Side-chain replacements in a minibinder against a Staphylococcus caeli lipoprotein

The target is an NLP/P60 family lipoprotein from Staphylococcus caeli, or possibly one domain of it: MNGPTKPDPDVKPNPSPDTTHSQDTAPVINTLDQNQQELVKYAKEQLGTPYKWGGSQMSNANQADGALDCSGLTQGLYKKIGFDLPRVTTEQVNAGKEVSKSEIQPGDLVFYNGTGHVAIYIGNDTVIHAPEENDVVKESPLNMMPVENVRRIL

The starting design is a minibinder of 66 residues: DAARYRRIGERFYREMKALFPNAPEAAIAPDLFGYVRPGESDEENLARLRRQMLRAFPEYAALLLQ

Co-folded model of the target and the binder:
């Protein structure tokens, strides 16, 4: 229905016993949180994957056996949850909708240096990205460089 | 600034497309992070991009010998 690999219905620890007056047993935010949670999980599963110019090969979870460039990582992550992103950053910058940095949420694409680099926001002022040759997919601060653009796909 | 990175990327793309018209877009429209240094000239950055592209795609380095 919404992508082949999702979704756990988001089970709050406590649907309140008194929510019967509201038909909203799970807020819309919890549905978005499921995609956000899956993307963050999948992004973390790519940690340690070697950077490769033009790389499109996702690793098996936590095996670091793939090879990715920055836009190959974001494309592969979104494909796992049923969204098709363009292959290169100069096109990914137009995907989804632009949101302000102050409204950033997990799953948002973060662009640096114009369209020269893309990362995925994972919360807590942290991104995951495939940074550069001779390095690996890693966590970095959101503000490691000036944020130029934020795109929400979800 | 973003405009400089766009100019460098466009120059690199144009050069690589002319040299390697059948190259995949991922090879010639790269992520510029880590290859463009703000304190270096555009020419130094383009030279770095060329070296890294040919390292990643050694088949294209062989084509330059023809």
């Amino acid at each position: 229905m919404n992508g082949p690999t999702k979704p756990d219905p988001d089970v709050k620890p406590n649907p309140s016993p008194d929510t019967t007056h509201s038909q909203d047993t799970a807020p819309v935010i919890n549905t978005l949180d499921q995609n956000q949670q899956e993307l963050v999980k999948y992004a973390k599963e790519q940690l340690g994957t070697p950077y490769k110019w033009g790389g499109s090969q996702m690793s098996n979870a936590n095996q670091a056996d793939g090879a990715l460039d920055c836009s190959g990582l974001t494309q592969g992550l979104y494909k796992k949850i049923g969204f098709d992103l363009p292959r290169v950053t100069t096109e990914q910058v137009n995907a989804g909708k632009e949101v302000s940095k102050s409204e950033i949420q997990p799953g948002d694409l973060v662009f640096y240096n114009g369209t020269g680099h893309v990362a995925i926001y994972i919360g807590n002022d942290t991104v995951i990205h495939a940074p550069e040759e001779n390095d690996v997919v890693k966590e970095s601060p959101l503000n490691m460089m000036p944020v130029e653009n934020v795109r929400r796909i979800l | 600034d973003a405009a400089r990175y766009r100019r460098i990327g466009e120059r690199f793309y144009r050069e690589m497309k002319a040299l390697f018209p059948n190259a995949p877009e991922a090879a010639i429209a790269p992520d510029l992070f880590g290859y463009v240094r703000p304190g270096e000239s555009d020419e130094e950055n383009l030279a770095r991009l060329r070296r890294q592209m040919l390292r990643a795609f050694p088949e294209y380095a062989a084509l330059l010998l023809q």

The site on the target is mostly loops, which carry Y51, W53, G54, R87, V88, N113 to T115, P131 to E133 and M145. Helices contribute C70 and E91, and strands contribute G116, H117 and E148. The binder lays a long loop across this surface, with further contacts from its first and second helices.

All structures, and the effect of every sequence change, are computed rather than measured. Each mutant is made from the best design so far, called the reference, and is compared with it.

The first mutant is E25H. Binder E25, in the long loop, only grazes target V88. In the predictions, the replacement appears to compromise binding severely, and the starting design remains the reference. The mutant cannot be placed reliably on the target, and so faint an original contact does not explain the loss.

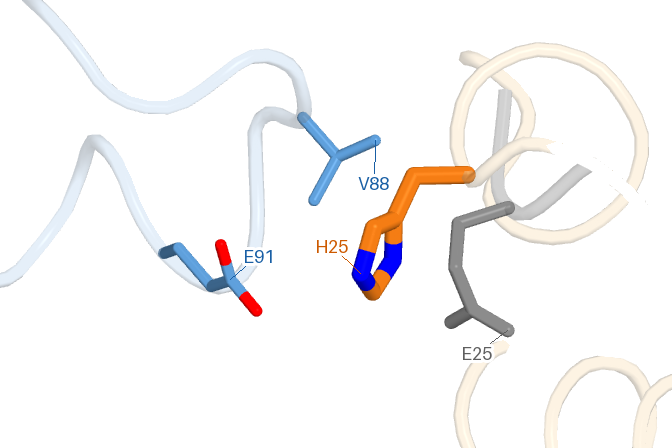
E25H near target V88 and E91, with the old side chain in gray, the new one in orange and target residues in blue. These views use one predicted model apiece and draw its polar contacts as dashes; the text goes by what most predictions agree on, which may be fewer bonds.

Next comes Y5Q/G34S/L49V. Binder Y5, in the first helix, rests against target N113; G34, in the loop, brushes E132; and L49, in the second helix, lies against W53. Following these replacements, the target is expected to be bound far worse than by the reference. The modelled complex is too uncertain to read. Smaller side chains at 5 and 49 may give up contact, and serine may restrict a backbone that glycine leaves free, but these effects cannot be separated.

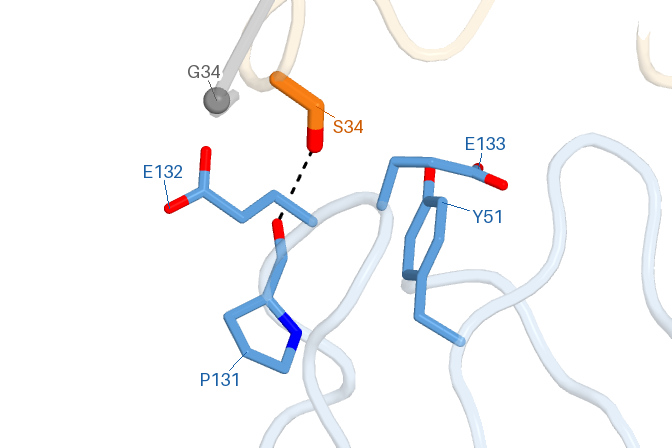
G34S with target Y51, P131, E132 and E133.

A2K lengthens a first-helix residue that lightly touches target N113, G114 and E148. Set against the reference, this variant is predicted to bind more weakly. Lysine might in principle pair with E148, but no dependable binding mode emerges to show this. The position may have little room for a long side chain.

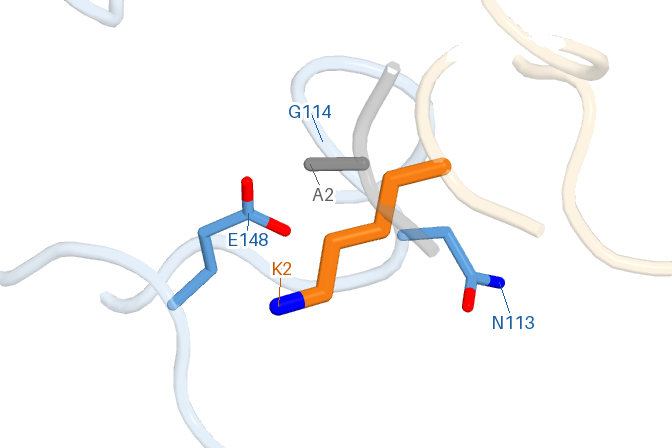
A2K beside target N113, G114 and E148.

A29E/F33E/Q52D introduces three acids. Binder A29 contacts target V88, F33 sits among H117, H129, P131 and M145, and Q52 leans on W53. The computed effect on target engagement is a large reduction, and the binder's position becomes uncertain. Burying charge against largely nonpolar groups is a plausible cost, although no one replacement can be blamed.

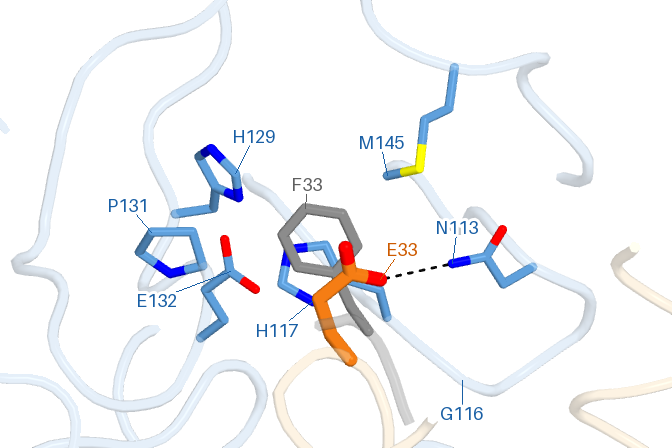
F33E with target H117, H129, P131, M145 and their neighbours.

F33Y adds a hydroxyl to that same ring, in the pocket formed by target H117, H129, P131 and M145. The binder with F33Y is predicted to outbind the reference, and takes its place. Tyrosine keeps the old contacts and also reaches E132. The added reach may help in a pocket that mixes polar and nonpolar groups.

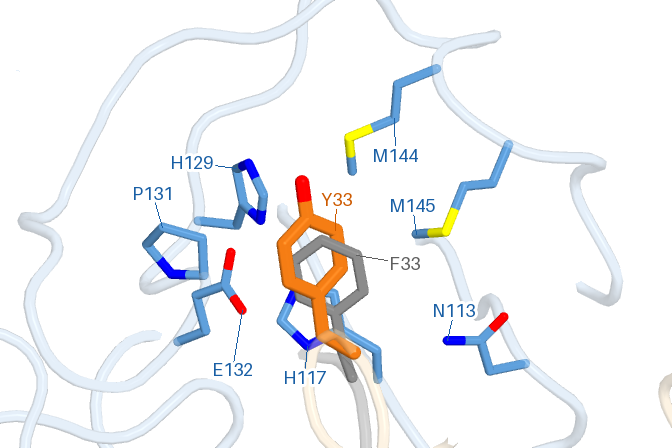
F33Y among target H117, H129, P131, E132 and M145.

F12Y makes the same chemical change in the first helix, where binder F12 lies against target W53. By the computed estimate, it appears to compromise binding badly and is dropped. Y12 still touches W53, so the contacts offer no explanation. Perhaps the hydroxyl is buried without a hydrogen-bond partner.

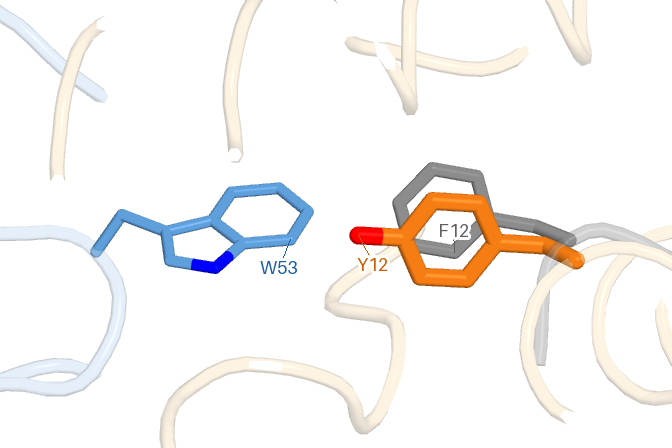
F12Y next to target W53.

The next mutant is A26E/Y33N/F57L. Binder A26 touches target G54 and R87, Y33 occupies the pocket by H117 and P131, and F57, just past the second helix, contacts W53. Following these replacements, the target is expected to be bound far better than by the reference, so all three are carried forward. E26 and L57 keep their predecessors' partners. N33 stays against H117 and trades the other ring contacts for hydrogen bonds to N113 and the backbone of P131. Those bonds may suit the pocket's polar groups, and E26 may complement the positive R87, but the gain belongs to the combination.

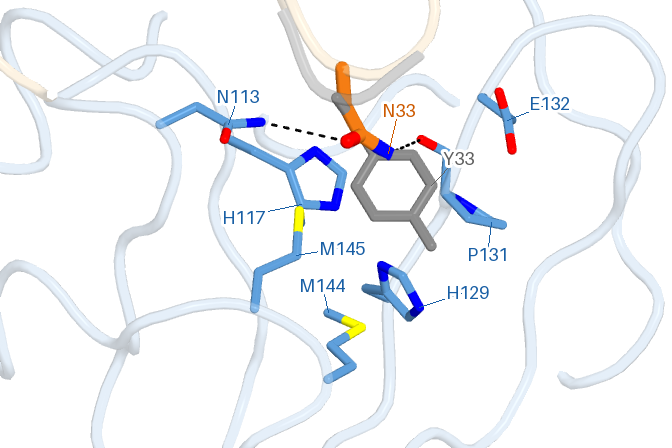
Y33N with target N113, H117, P131 and nearby residues.

L32M alters a loop residue that lies against target G116 and forms a backbone-to-backbone hydrogen bond with it. Compared with the reference, the variant is predicted to bind more weakly. M32 retains both interactions, leaving the result unexplained, though branched leucine may hold the loop more firmly than flexible methionine.

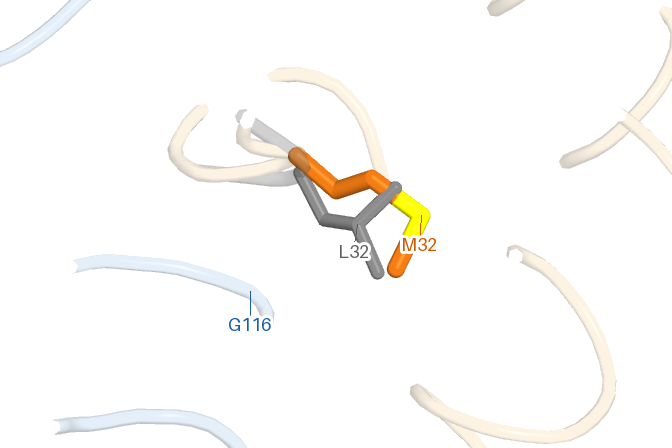
L32M against target G116.

L32N/N33P/L57F changes binder L32 at target G116, N33 with its hydrogen bonds to N113 and P131, and L57 at W53. Modelled target engagement is greatly reduced relative to the reference. N32 keeps the backbone bond, but its side chain now meets E132 instead of G116. P33 touches H117, P131 and M145 and bonds to N113 only through its backbone, while F57 touches W53 and G54. Elsewhere, binder D31 gains hydrogen bonds to target Y51 and S71 but no longer nestles against Y51, and binder P30 and Y35 leave W53. The loop seems to have shifted, at a cost that the new bonds do not repay.

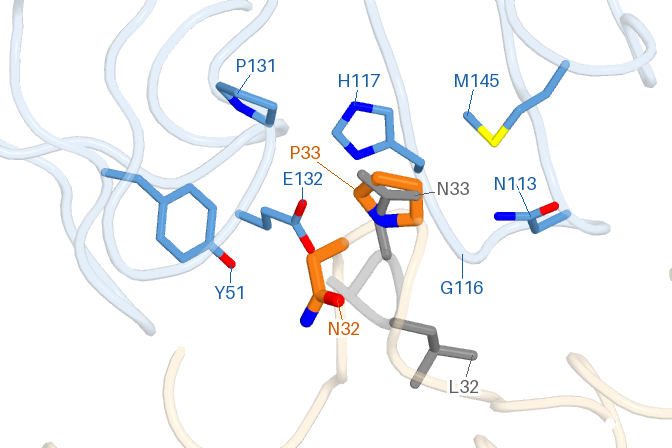
L32N and N33P with target N113, G116, H117, P131 and E132.

E26F places an aromatic ring where the binder's glutamate touches target G54 and R87. The binder with E26F is predicted to underperform the reference. F26 touches the same residues, which suggests that an acid suits the neighbourhood of the positive R87 better than a bulky ring, even though E26 shows no salt bridge.

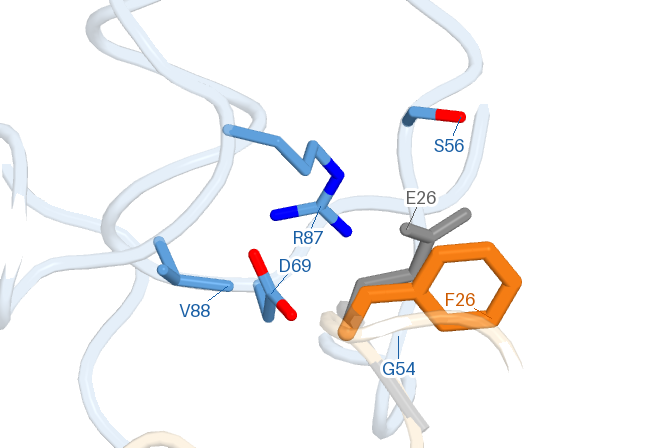
E26F near target G54, D69 and R87.

Q52E turns an amide into an acid in the second helix, where binder Q52 leans on target W53. In the calculations, it appears to boost binding, and this mutant becomes the reference. E52 keeps the W53 contact and shows no new partner, so the source of the gain is unclear. Unlike the aspartate tried earlier in a combination, glutamate preserves the side chain's length and sits comfortably in a helix.

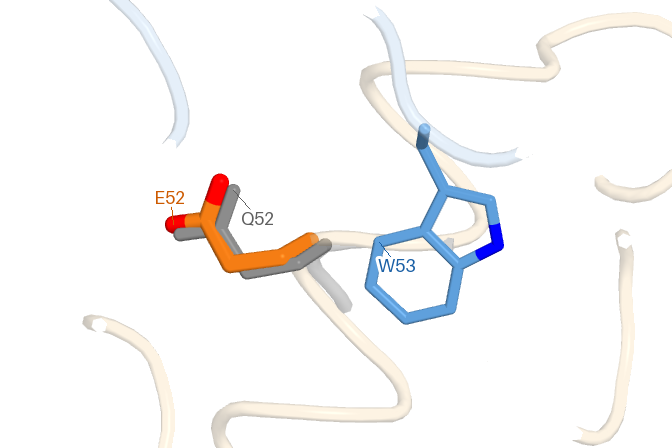
Q52E beside target W53.

P30G removes the ring of a loop proline that rests against target W53. Following this replacement, the target is expected to be bound far worse than by the reference. G30 loses W53 and only skims D69. Binder D31 also loses close contact with target H117, while N33 gains a backbone bond with G116. Proline probably both supplies a surface for the tryptophan and stiffens the loop.

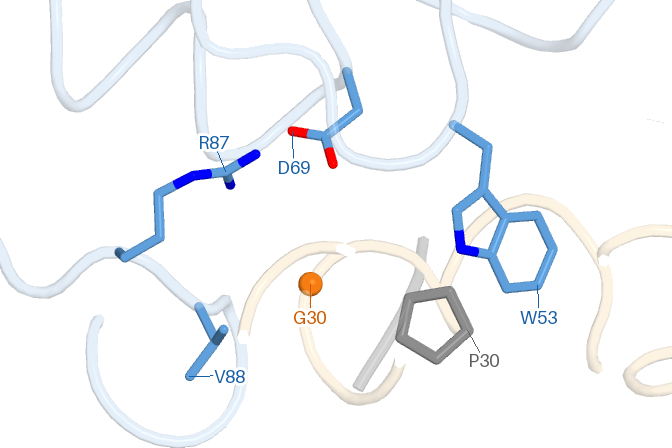
P30G with target W53, D69, R87 and V88.

A2Y returns to the first helix, where binder A2 now makes faint contact with target G114 and E148. Against the reference, this variant is predicted to bind much more weakly. Y2 presses more closely on both residues, but binder D31 loses its close contact with target H117. Taken with A2K, this suggests that bulk here disturbs the seating of the binder.

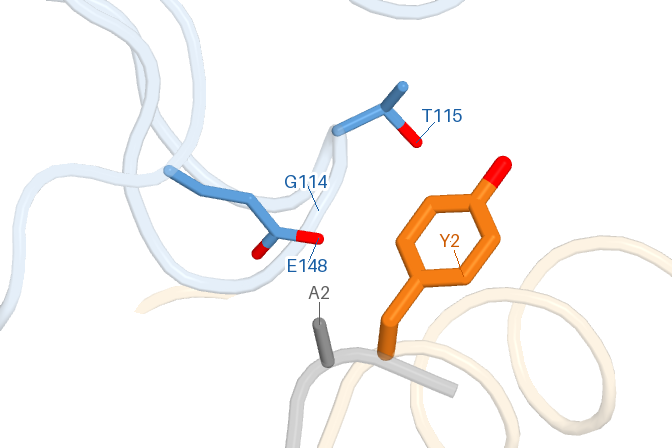
A2Y beside target G114, T115 and E148.

A56S adds a hydroxyl to a second-helix alanine that touches target W53. Its computed effect on target engagement is about neutral, and the reference keeps alanine. S56 still touches W53, presumably because it is small enough to fit the same space.

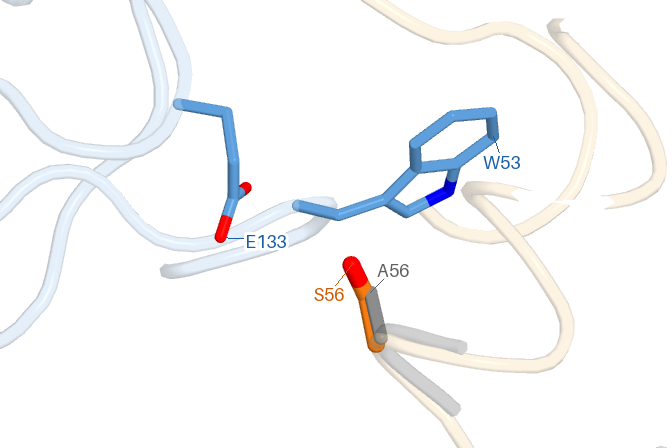
A56S with target W53 and E133.

L57H puts a polar ring in place of the binder leucine lying against target W53. The binder with L57H is predicted to underperform the reference. H57 hardly reaches W53. Binder Y35 gains contact with target Y51, but binder E52 comes close to the like-charged target E133. Thinner nonpolar cover for W53 and this repulsion may both contribute.

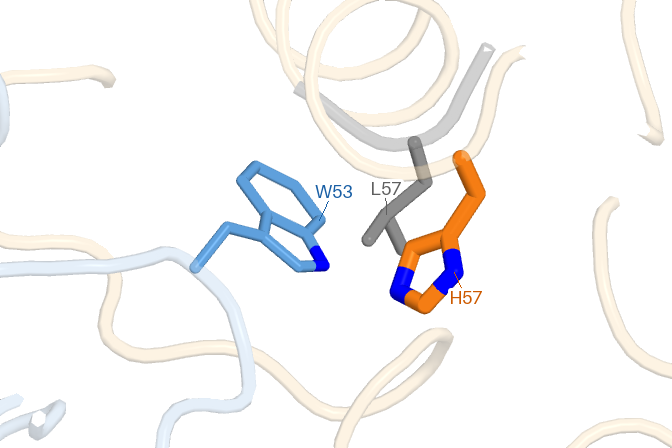
L57H next to target W53.

A27V enlarges a loop residue whose backbone hydrogen-bonds to target W53. In the predictions, it appears to be neutral, and it is not carried forward. V27 makes the same bond. An interaction made by the backbone can plausibly survive a modest change of side chain.

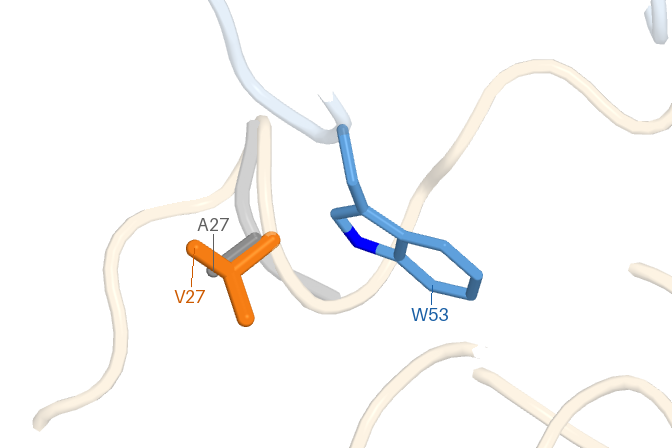
A27V near target W53.

A56Y brings a large ring to the second-helix position where alanine touches target W53. Following this replacement, the target is expected to be bound worse than by the reference. Y56 contacts E133 instead of W53. Since serine is tolerated, the likely problem is size: the space beside the tryptophan seems to admit only a small residue.

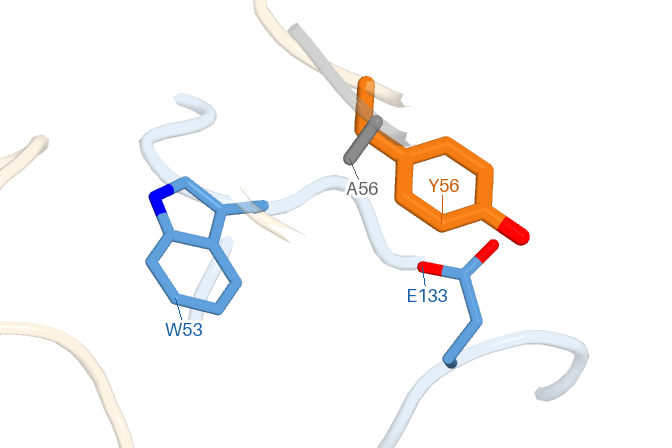
A56Y with target W53 and E133.

N33M replaces the binder asparagine that touches target H117 and hydrogen-bonds to N113 and the backbone of P131. Relative to the reference, the variant is predicted to bind more weakly. M33 contacts H117, P131 and M145 and makes a backbone bond with G116, but the asparagine's bonds are gone. Binder D31 loses its hold on target H117, bonds to the backbone of C70 and approaches the like-charged D69. This single change supports the idea that the pocket rewards well-placed polar groups over nonpolar filling alone.

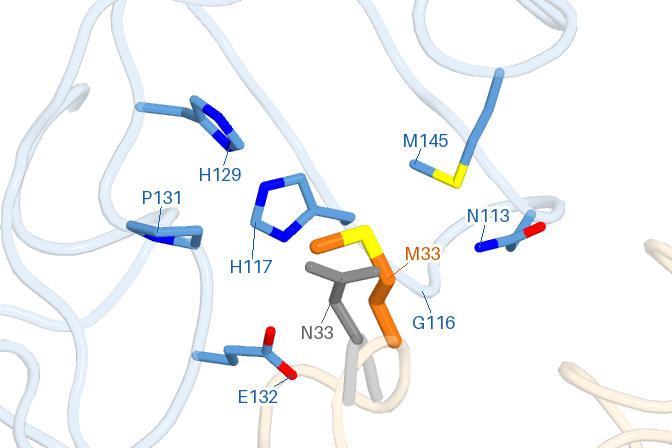
N33M among target N113, G116, H117, P131 and M145.

D31Q lengthens and neutralizes a loop aspartate that hydrogen-bonds to target Y51 and H117 and lies against both, as well as C70. Predicted target engagement is reduced relative to the reference. Q31 keeps a bond to Y51 but turns toward D69, which it also bonds, and W53, leaving H117 and C70. Binder P30 loses W53 and Y35 loses its hydrogen bond to target E133, although binder E25 moves away from the like-charged target E91. The shorter aspartate seems to hold the loop in a better register.

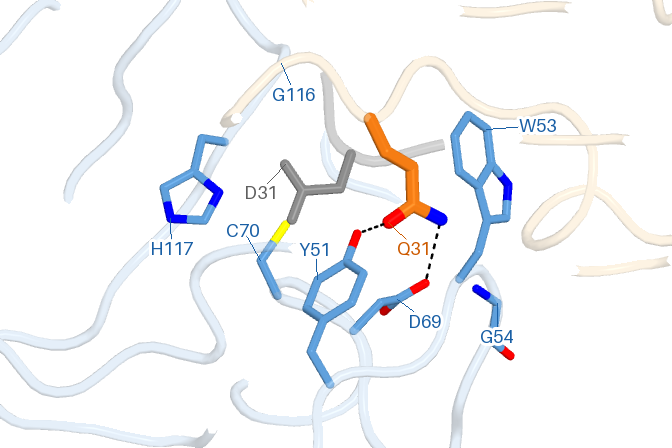
D31Q with target Y51, W53, D69, C70 and H117.

The best design overall is the reference established by Q52E. It differs from the start by A26E/F33N/Q52E/F57L, has a confidently modelled interface, and is predicted to bind far better than the starting design.

Its sequence is: DAARYRRIGERFYREMKALFPNAPEEAIAPDLNGYVRPGESDEENLARLRREMLRALPEYAALLLQ

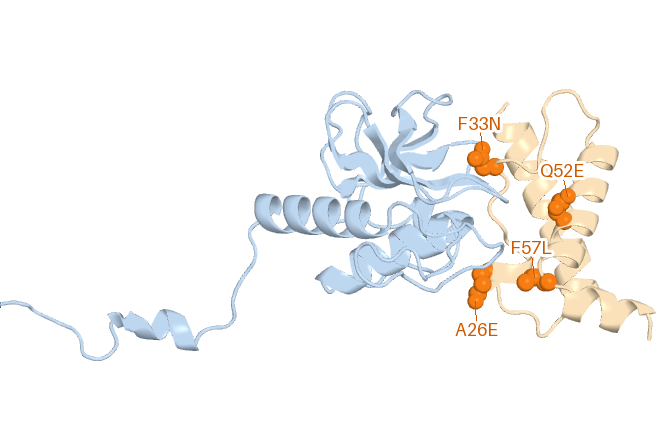
The whole final complex, with the target in pale blue, the binder in pale orange and the side chains that differ from the start as orange spheres.

The predictions favor a binder that encloses target W53. Binder F12, P30, Y35, L49, E52, M53, A56 and L57 surround it, and the backbone of A27 bonds to it. The preferred residues are phenylalanine over tyrosine at 12, proline over glycine at 30, glutamate over glutamine at 52, a small residue at 56 and leucine over histidine at 57. Position 27 accepts alanine or valine.

They also favor a precise set of hydrogen bonds from the binder's loop: a short acid at 31 for target Y51 and H117, leucine at 32 with its backbone paired to G116, and asparagine at 33 for N113 and P131. Around these, glutamate is preferred to phenylalanine at 26, beside target R87. Binder Y35 and R55 meet target E133 with a hydrogen bond and a salt bridge, though neither position is varied here.

The changes to avoid, by these predictions, are bulk at 2 or 56, histidine at 25 despite the like charge near E25, and replacements that draw D31 from target H117 or P30 from target W53. New contacts do not appear to help when they displace these.